Engineer: The target is a bacterial probable Fe(2+)-trafficking protein: MARMVHCVKLGREAEGLEKPPLKGEVGKRIFENVSKDAWRMWLEHSKMLINEYRLDLISEAGQRIWMTELDKYFFSGGTEAAQPPPDYVAPKDKQE

The starting binder is an antibody Fv: VH: QVQLVQSGAEVKKPGSSVKVSCKASGGSSVFKGISWVRQAPGQGLEWMGGIIVVVNLPNYAQKFQGRVTITADESSAYMELSSLRSEDTAVYYCATRRDSPGARGFAYWGQGTLVTVSS VL: DIQMTQSPSTLSASVGDRVTITCRASQNIGDELAWYQQKPGKAPNLLIYKASTLFTGVPSRFSGSGSGTEFTLTISSLQPDDLATYYCQQVYSDSTFGQGTKVEVK

Predicted structure:
Amino acid sequence: MARMVHCVKLGREAEGLEKPPLKGEVGKRIFENVSKDAWRMWLEHSKMLINEYRLDLISEAGQRIWMTELDKYFFSGGTEAAQPPPDYVAPKDKQE
Amino acid sequence: QVQLVQSGAEVKKPGSSVKVSCKASGGSSVFKGISWVRQAPGQGLEWMGGIIVVVNLPNYAQKFQGRVTITADESSAYMELSSLRSEDTAVYYCATRRDSPGARGFAYWGQGTLVTVSS
Amino acid sequence: DIQMTQSPSTLSASVGDRVTITCRASQNIGDELAWYQQKPGKAPNLLIYKASTLFTGVPSRFSGSGSGTEFTLTISSLQPDDLATYYCQQVYSDSTFGQGTKVEVK
């Protein structure tokens, strides 16, 4: 028997993930509220975002944008806080 | 400085799977992303895929989609290749980039793991 | 899938020669290109990233240039230690390597 969750993205009961896909509170929130299928949909969507915005997910700025878009994708309640900053630029190599 | 140490050489039969490990050391938080690159005898380098650890986001080269699984935590990464064929005989490297934003080249490489697939 | 084509496949040169290796991308990759040196039995070493930025500790006789689809690695004065195979790599999307250029001494 697969673990079932009420998937906030699909708006129905659906098979949940086997474990939190991310660490911390965001991972717990996804585990409790997002189905396996909806998570797969996000992963594909996020690859498109990474390519479109040239995100560098090793950087804190890139991670923040990715996490903001994740929150918007699943938990957006009418606030459009998850946009790339108008001045976001793909990171350049910093002086070593 | 990052040091990457890989698991030892393996001999496998066709149709089986192999799992190669890569352990990072040096510094406190160096292991944020890792790629796997292989090189068949006498051949060039071939990127297989990678994972961005902090967001648990794997990305696989199309050629290996469906056969490769890459997983990682902060200090260790794993590459599993299934349905092995003789053409999969190669040295498998793990590699990672510097933490500097925009520095996307693979600055640090493991020593390589020879996987031999033979009848 | 972005294809990377290196030329030449093999290059013979004398110590002291200026060596040029080219790499062509099948689409515009900006400056998201790296160069590697590999000696037999060893892992590759990063030489250049961002098309032209020299990695720490790499001798200044190595340089990189180009953007978009055409890139060049230059060794201004070939040394015996530079005998190796050289690879370009695009890191723009789903990384791919060129097929390599083996540099030999005459």

Where does it sit?

Analyst: Binder residues carry H: or L: for heavy or light chain, numbered sequentially along each, and target residues have no prefix. The site combines helices with a loop running from R54 to S59. In CDR-H2, H:I52, H:V54 and H:V55 rest on L57, Q63 and W66 respectively, while H:N56 hydrogen-bonds to the P21 backbone. H:K32 and H:R97 lie against I58, H:R97 forms a salt bridge with D56, and L:Y92 meets R54. All structures and binding outcomes here are predicted rather than measured.

Engineer: What does H:A103E/H:R104K/L:S93T do?

Analyst: It is predicted to be beneficial, and this design becomes the parent. In CDR-L3, threonine's extra methyl turns a glancing contact with N51 into packing. In CDR-H3, H:E103 loses alanine's faint touch on D93, and H:K104 gives up arginine's hydrogen bond to the L55 backbone while staying near the positive R54. L:E32 gains a salt bridge with R54. That bridge and the N51 packing may explain the gain, though no substitution is isolated.

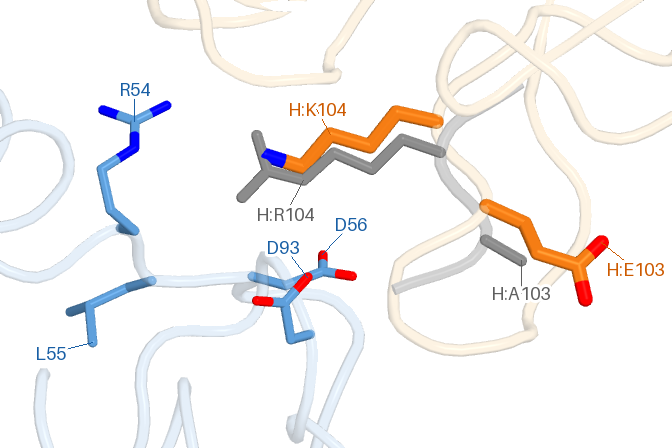
H:R104K and H:A103E near R54, L55, D56 and D93, with old side chains gray, new ones orange and target residues blue. Throughout, dashed lines are the polar contacts of just the one model drawn; only those that persist from model to model count as bonds in the text.

Engineer: And H:G33S/L:G30D on that parent?

Analyst: This design is more likely to bind, by the model, so both substitutions carry forward into the new parent. H:S33 in CDR-H1 now grazes I58, while L:D30 in CDR-L1, like the glycine before it, has no stable contact. The contacts explain little, but replacing flexible glycines might steady the loops.

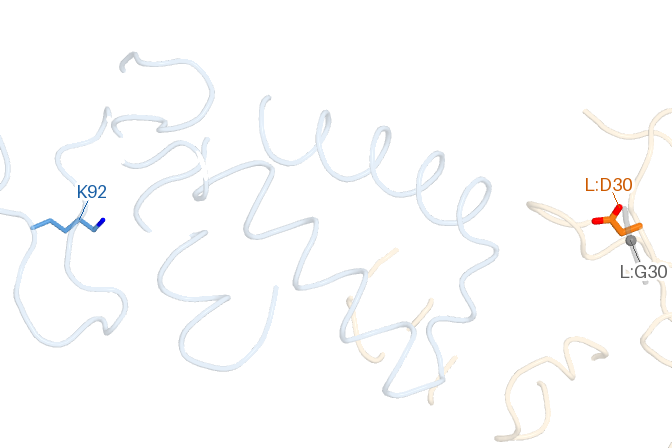
L:G30D with target K92.

Engineer: What about H:L57Y/H:S100T/L:Y92K?

Analyst: It is predicted to be strongly deleterious. L:K92 loses tyrosine's packing and backbone hydrogen bond with R54, plausibly because lysine offers a like charge and no ring. H:Y57 leaves L43 for I50 and N51, and H:T100 loses light contact with D56 and I58. The binder shifts, bringing H:F31 onto Q63 and W66 but breaking the contacts of H:K32, H:V54 and H:N56.

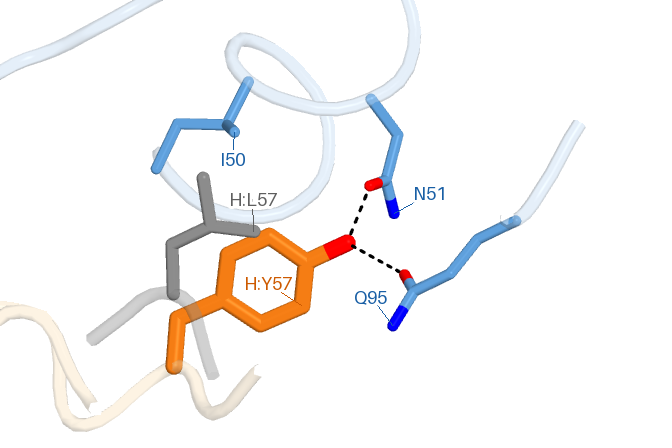
H:L57Y with I50, N51 and Q95, the old binder overlaid on the new pose.

Engineer: How does H:V54L/H:S100K fare?

Analyst: By the model, it is less likely to bind than the parent. Leucine rests on Q63 as valine does, and lysine skims D56 and I58 as serine does. The longer side chains gain nothing visible, and the contacts leave the decline unexplained.

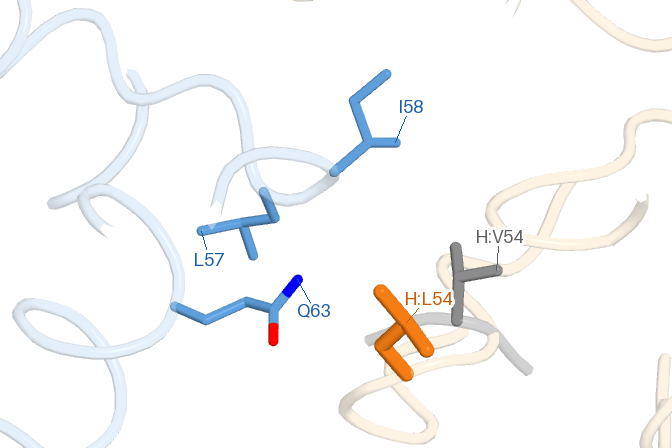
H:V54L beside L57, I58 and Q63.

Engineer: What happens with H:S33G/H:S100N/L:T93S?

Analyst: The combination is predicted to be deleterious. The two reversions remove the touch on I58 and loosen the packing on N51, while H:N100 falls away from D56 and I58. This fits a contribution from H:S33 or L:T93, although the asparagine could also be responsible.

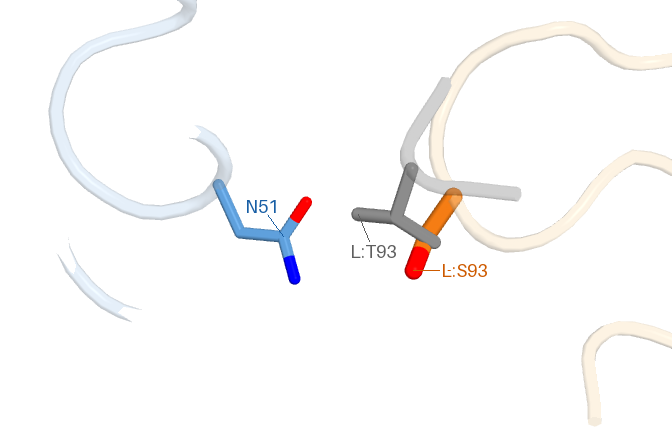
L:T93S with N51, the old binder overlaid on the new pose.

Engineer: And two arginines, H:S33R/L:Y92R?

Analyst: That design is far less likely to bind, by the model. H:R33 only brushes I58, as serine does. L:R92 replaces the packing and hydrogen bond at R54 with a nearby positive charge. An aromatic ring can lie favorably against arginine, so losing it and adding repulsion is a likely cost.

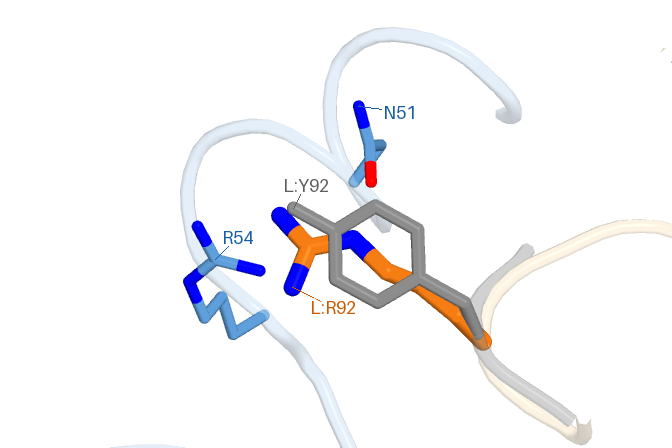
L:Y92R with N51 and R54, the old binder overlaid on the new pose.

Engineer: What comes of H:K32S/H:P101F?

Analyst: The pair is predicted to be highly deleterious. Serine lacks the long carbon chain that lysine lays against I58, and that contact disappears. H:F101 keeps proline's contact with S59 and adds E60, but the binder sits differently. Lost packing, or lost proline rigidity in CDR-H3, may be the cause.

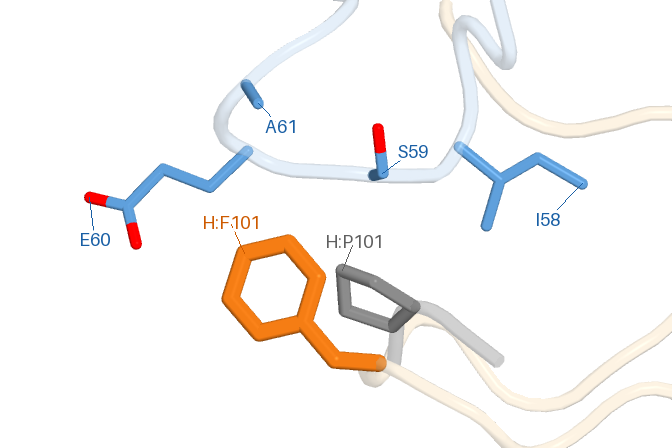
H:P101F with I58, S59, E60 and A61, the old binder overlaid on the new pose.

Engineer: How about H:V55M/H:K104A?

Analyst: Binding becomes much less likely, by the model. In the parent, H:V55 sits on W66 and H:K104 lies near R54. Removing a like charge sounds helpful, but this design cannot be placed reliably on the target, so there are no new contacts to show which substitution does the harm.

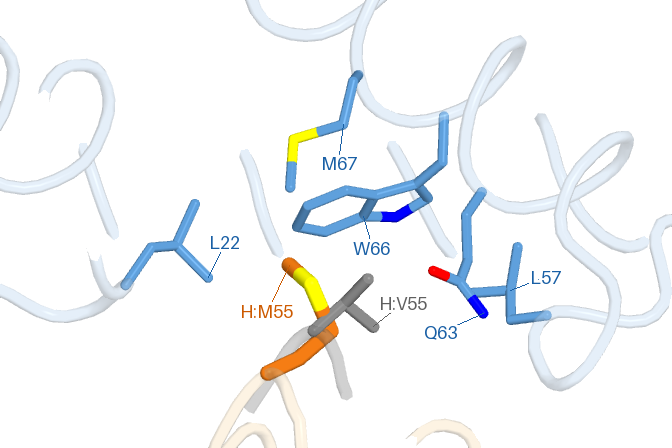
H:V55M with L22, L57, Q63, W66 and M67, the variant overlaid on the parent's pose.

Engineer: And H:N56S/H:P58M?

Analyst: It is predicted to be strongly deleterious. Serine preserves the hydrogen bond to the P21 backbone, and methionine grazes K47 just as proline does, so the contacts give no explanation. The asparagine or proline may help shape CDR-H2.

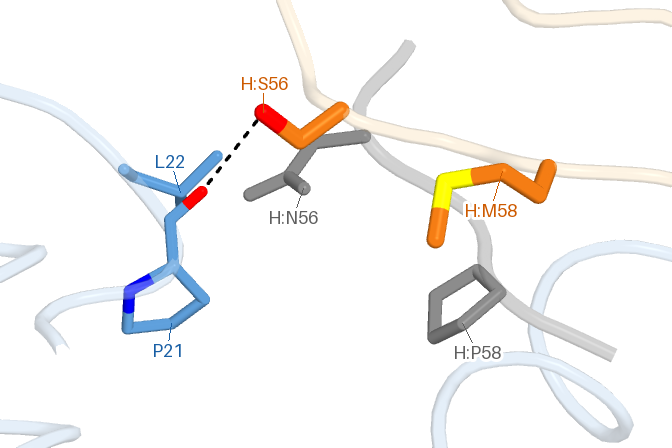
H:N56S and H:P58M with P21 and L22.

Engineer: What does H:V54M/H:P58F/H:G102N give?

Analyst: A design far less likely to bind, by the model. H:M54 still lies on Q63, and H:N102 keeps the backbone hydrogen bond to D56. H:F58 turns a faint K47 contact into a backbone hydrogen bond, but neighboring H:L57 comes off L43. The larger residues may distort the loops at a cost the new bond cannot repay.

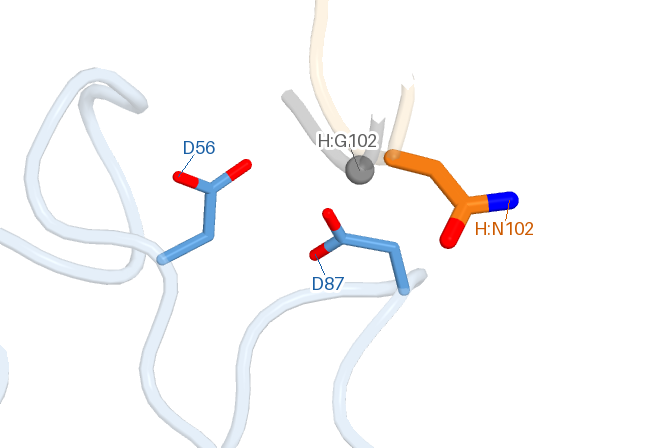
H:G102N with D56 and D87, the old binder overlaid on the new pose.

Engineer: What about H:N56Y/H:R97Y/L:Y92E?

Analyst: This is predicted to be severely deleterious, and no trustworthy arrangement of the complex emerges. The replaced residues hold P21, D56, I58 and R54 in the parent. Tyrosine cannot reproduce the H:R97 salt bridge, and any attraction between the new glutamate and R54 appears insufficient to compensate.

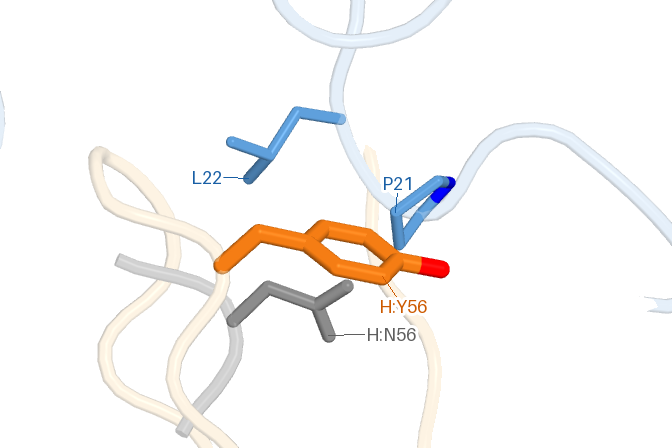
H:N56Y beside P21 and L22.

Engineer: And L:Y92G/L:T93Y, moving the tyrosine along CDR-L3?

Analyst: It is less likely to bind, by the model. Glycine lets go of R54, and L:Y93 lies against K47 and I50 instead of N51. L:D94 gains a hydrogen bond to N51, and H:K104 settles against D56. These additions apparently do not make up for the original contacts.

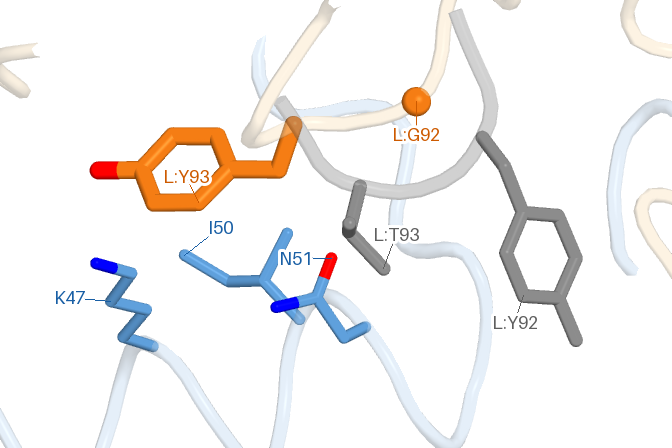
L:T93Y and L:Y92G with K47, I50 and N51, the old binder overlaid on the new pose.

Engineer: How does H:V55L/H:R98V compare?

Analyst: It is predicted to be deleterious. Leucine reaches beyond W66 to target L57 and Q63, and H:L57 also meets W66. H:V98 skims I58 as arginine does. The extra packing does not explain a decline; leucine may fit less comfortably, or H:R98 may support CDR-H3.

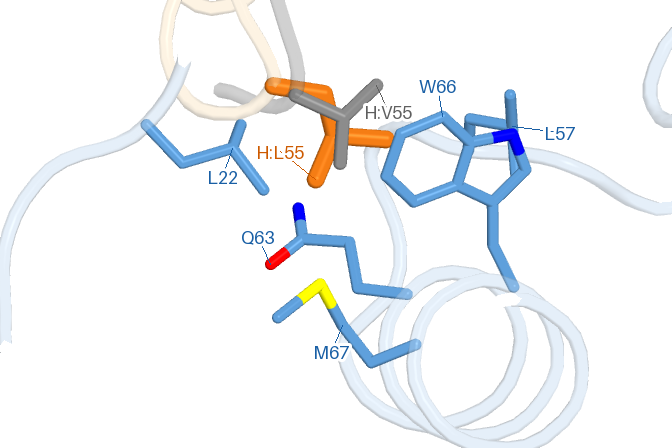
H:V55L among L22, L57, Q63, W66 and M67.

Engineer: What of H:D99N/H:F106L/L:V91L?

Analyst: It is predicted to be about neutral, and the parent stays. H:N99 keeps a light touch on I58, neither residue at H:106 holds the target, and L:L91 just reaches R54. H:P101 gains packing on P91 while the L:E32 salt bridge to R54 is lost, changes that may offset each other.

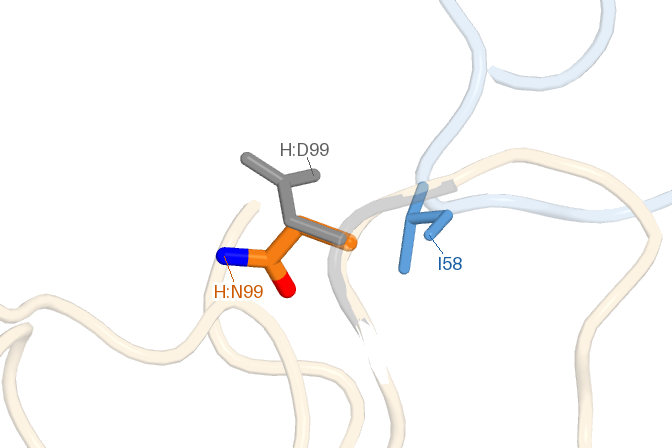
H:D99N with I58, the old binder overlaid on the new pose.

Engineer: And H:V55S/L:T93D?

Analyst: By the model, this design is much less likely to bind. Serine still contacts W66 but offers a hydroxyl where valine offers nonpolar surface. Aspartate retains only a trace of threonine's packing on N51. Both substitutions add polarity and remove a beta-branched side chain, which probably suits these spots poorly.

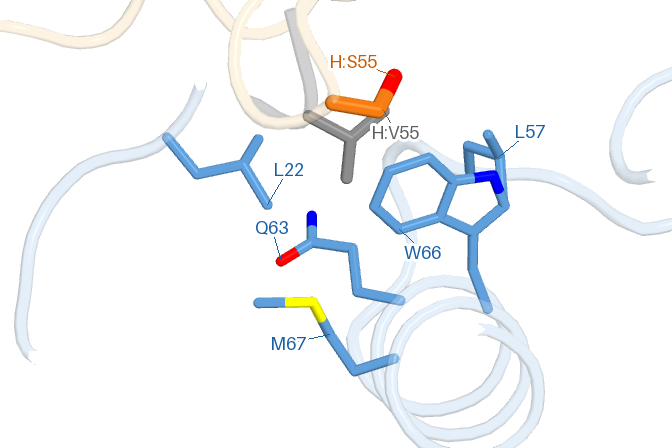
H:V55S among L22, L57, Q63, W66 and M67.

Engineer: What does H:K32I/H:S33Y do?

Analyst: It is predicted to be highly deleterious. Both CDR-H1 positions lose I58, and the binder adopts another orientation. Although I58 is hydrophobic, more hydrophobic partners do not engage it here, suggesting that reach and shape matter too.

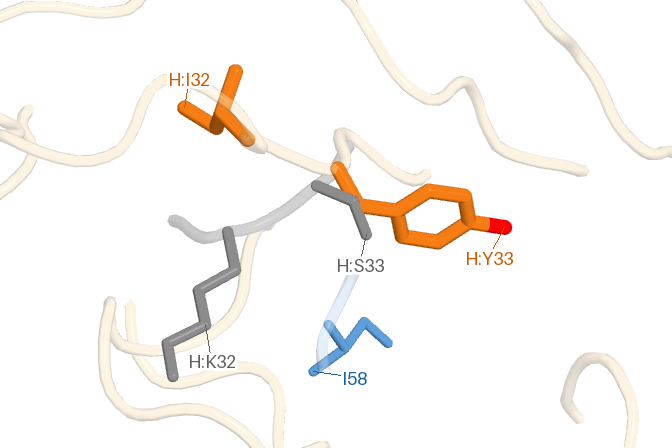
H:K32I and H:S33Y with I58.

Engineer: How about H:I52R/H:V55Y/L:Y92R?

Analyst: It is far less likely to bind, by the model. In a changed pose, H:R52 trades L57 for I58, S59, E60 and Q63. H:Y55 leaves W66 for V26, Q63 and M67, with a backbone hydrogen bond to K23. L:R92 lies against R54 and P91 and hydrogen-bonds to Y88 and the R54 and V89 backbones, but brings like charge to R54. That repulsion and the lost hydrophobic pairings may outweigh the new contacts.

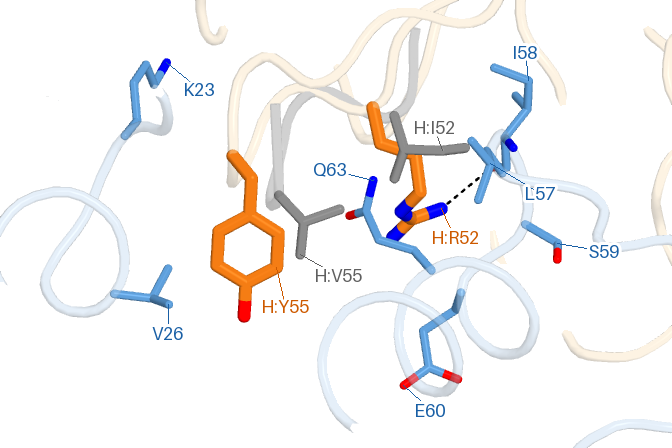
H:V55Y and H:I52R with K23, V26, L57, I58, S59, E60 and Q63, the old binder overlaid on the new pose.

Engineer: Which design is best overall?

Analyst: The one carrying H:G33S/H:A103E/H:R104K/L:G30D/L:S93T. By the model it is far more likely to bind than the start, with moderate confidence in its interface. Its sequence is: VH: QVQLVQSGAEVKKPGSSVKVSCKASGGSSVFKSISWVRQAPGQGLEWMGGIIVVVNLPNYAQKFQGRVTITADESSAYMELSSLRSEDTAVYYCATRRDSPGEKGFAYWGQGTLVTVSS VL: DIQMTQSPSTLSASVGDRVTITCRASQNIDDELAWYQQKPGKAPNLLIYKASTLFTGVPSRFSGSGSGTEFTLTISSLQPDDLATYYCQQVYTDSTFGQGTKVEVK

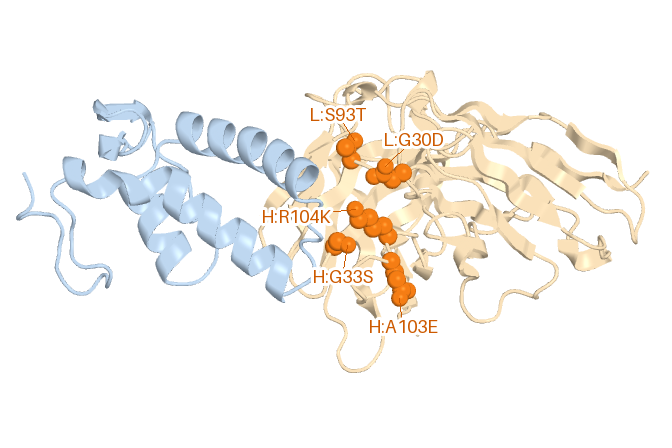
The final complex, with the target pale blue, the binder pale orange and side chains that differ from the start as orange spheres.

Engineer: So what does this target want from a binder?

Analyst: Substitutions come in groups here, so preferences at single positions are inferences. The predictions favor a firm hold on the R54 to S59 loop. R54 takes aromatic L:Y92 and acidic L:E32, while D56 takes positive H:R97 and the backbone of H:G102. I58 takes the long side chains of H:K32 and H:R97, with small H:S33 alongside, and H:P101 rests on S59.

Around that, they favor compact aliphatic residues in CDR-H2: H:I52 on L57, H:V54 on Q63, H:V55 on W66 and H:L57 on L43. Polar H:N56 bonds to the P21 backbone, and branched L:T93 fits against N51.

They disfavor designs that replace L:Y92, especially with a charged residue, make H:V55 larger or polar, put bulk at H:33, or remove the prolines H:P58 and H:P101. Extra contacts that come with a displaced pose accompany poorer predicted binding, whereas the predicted gains come from modest changes around an intact core.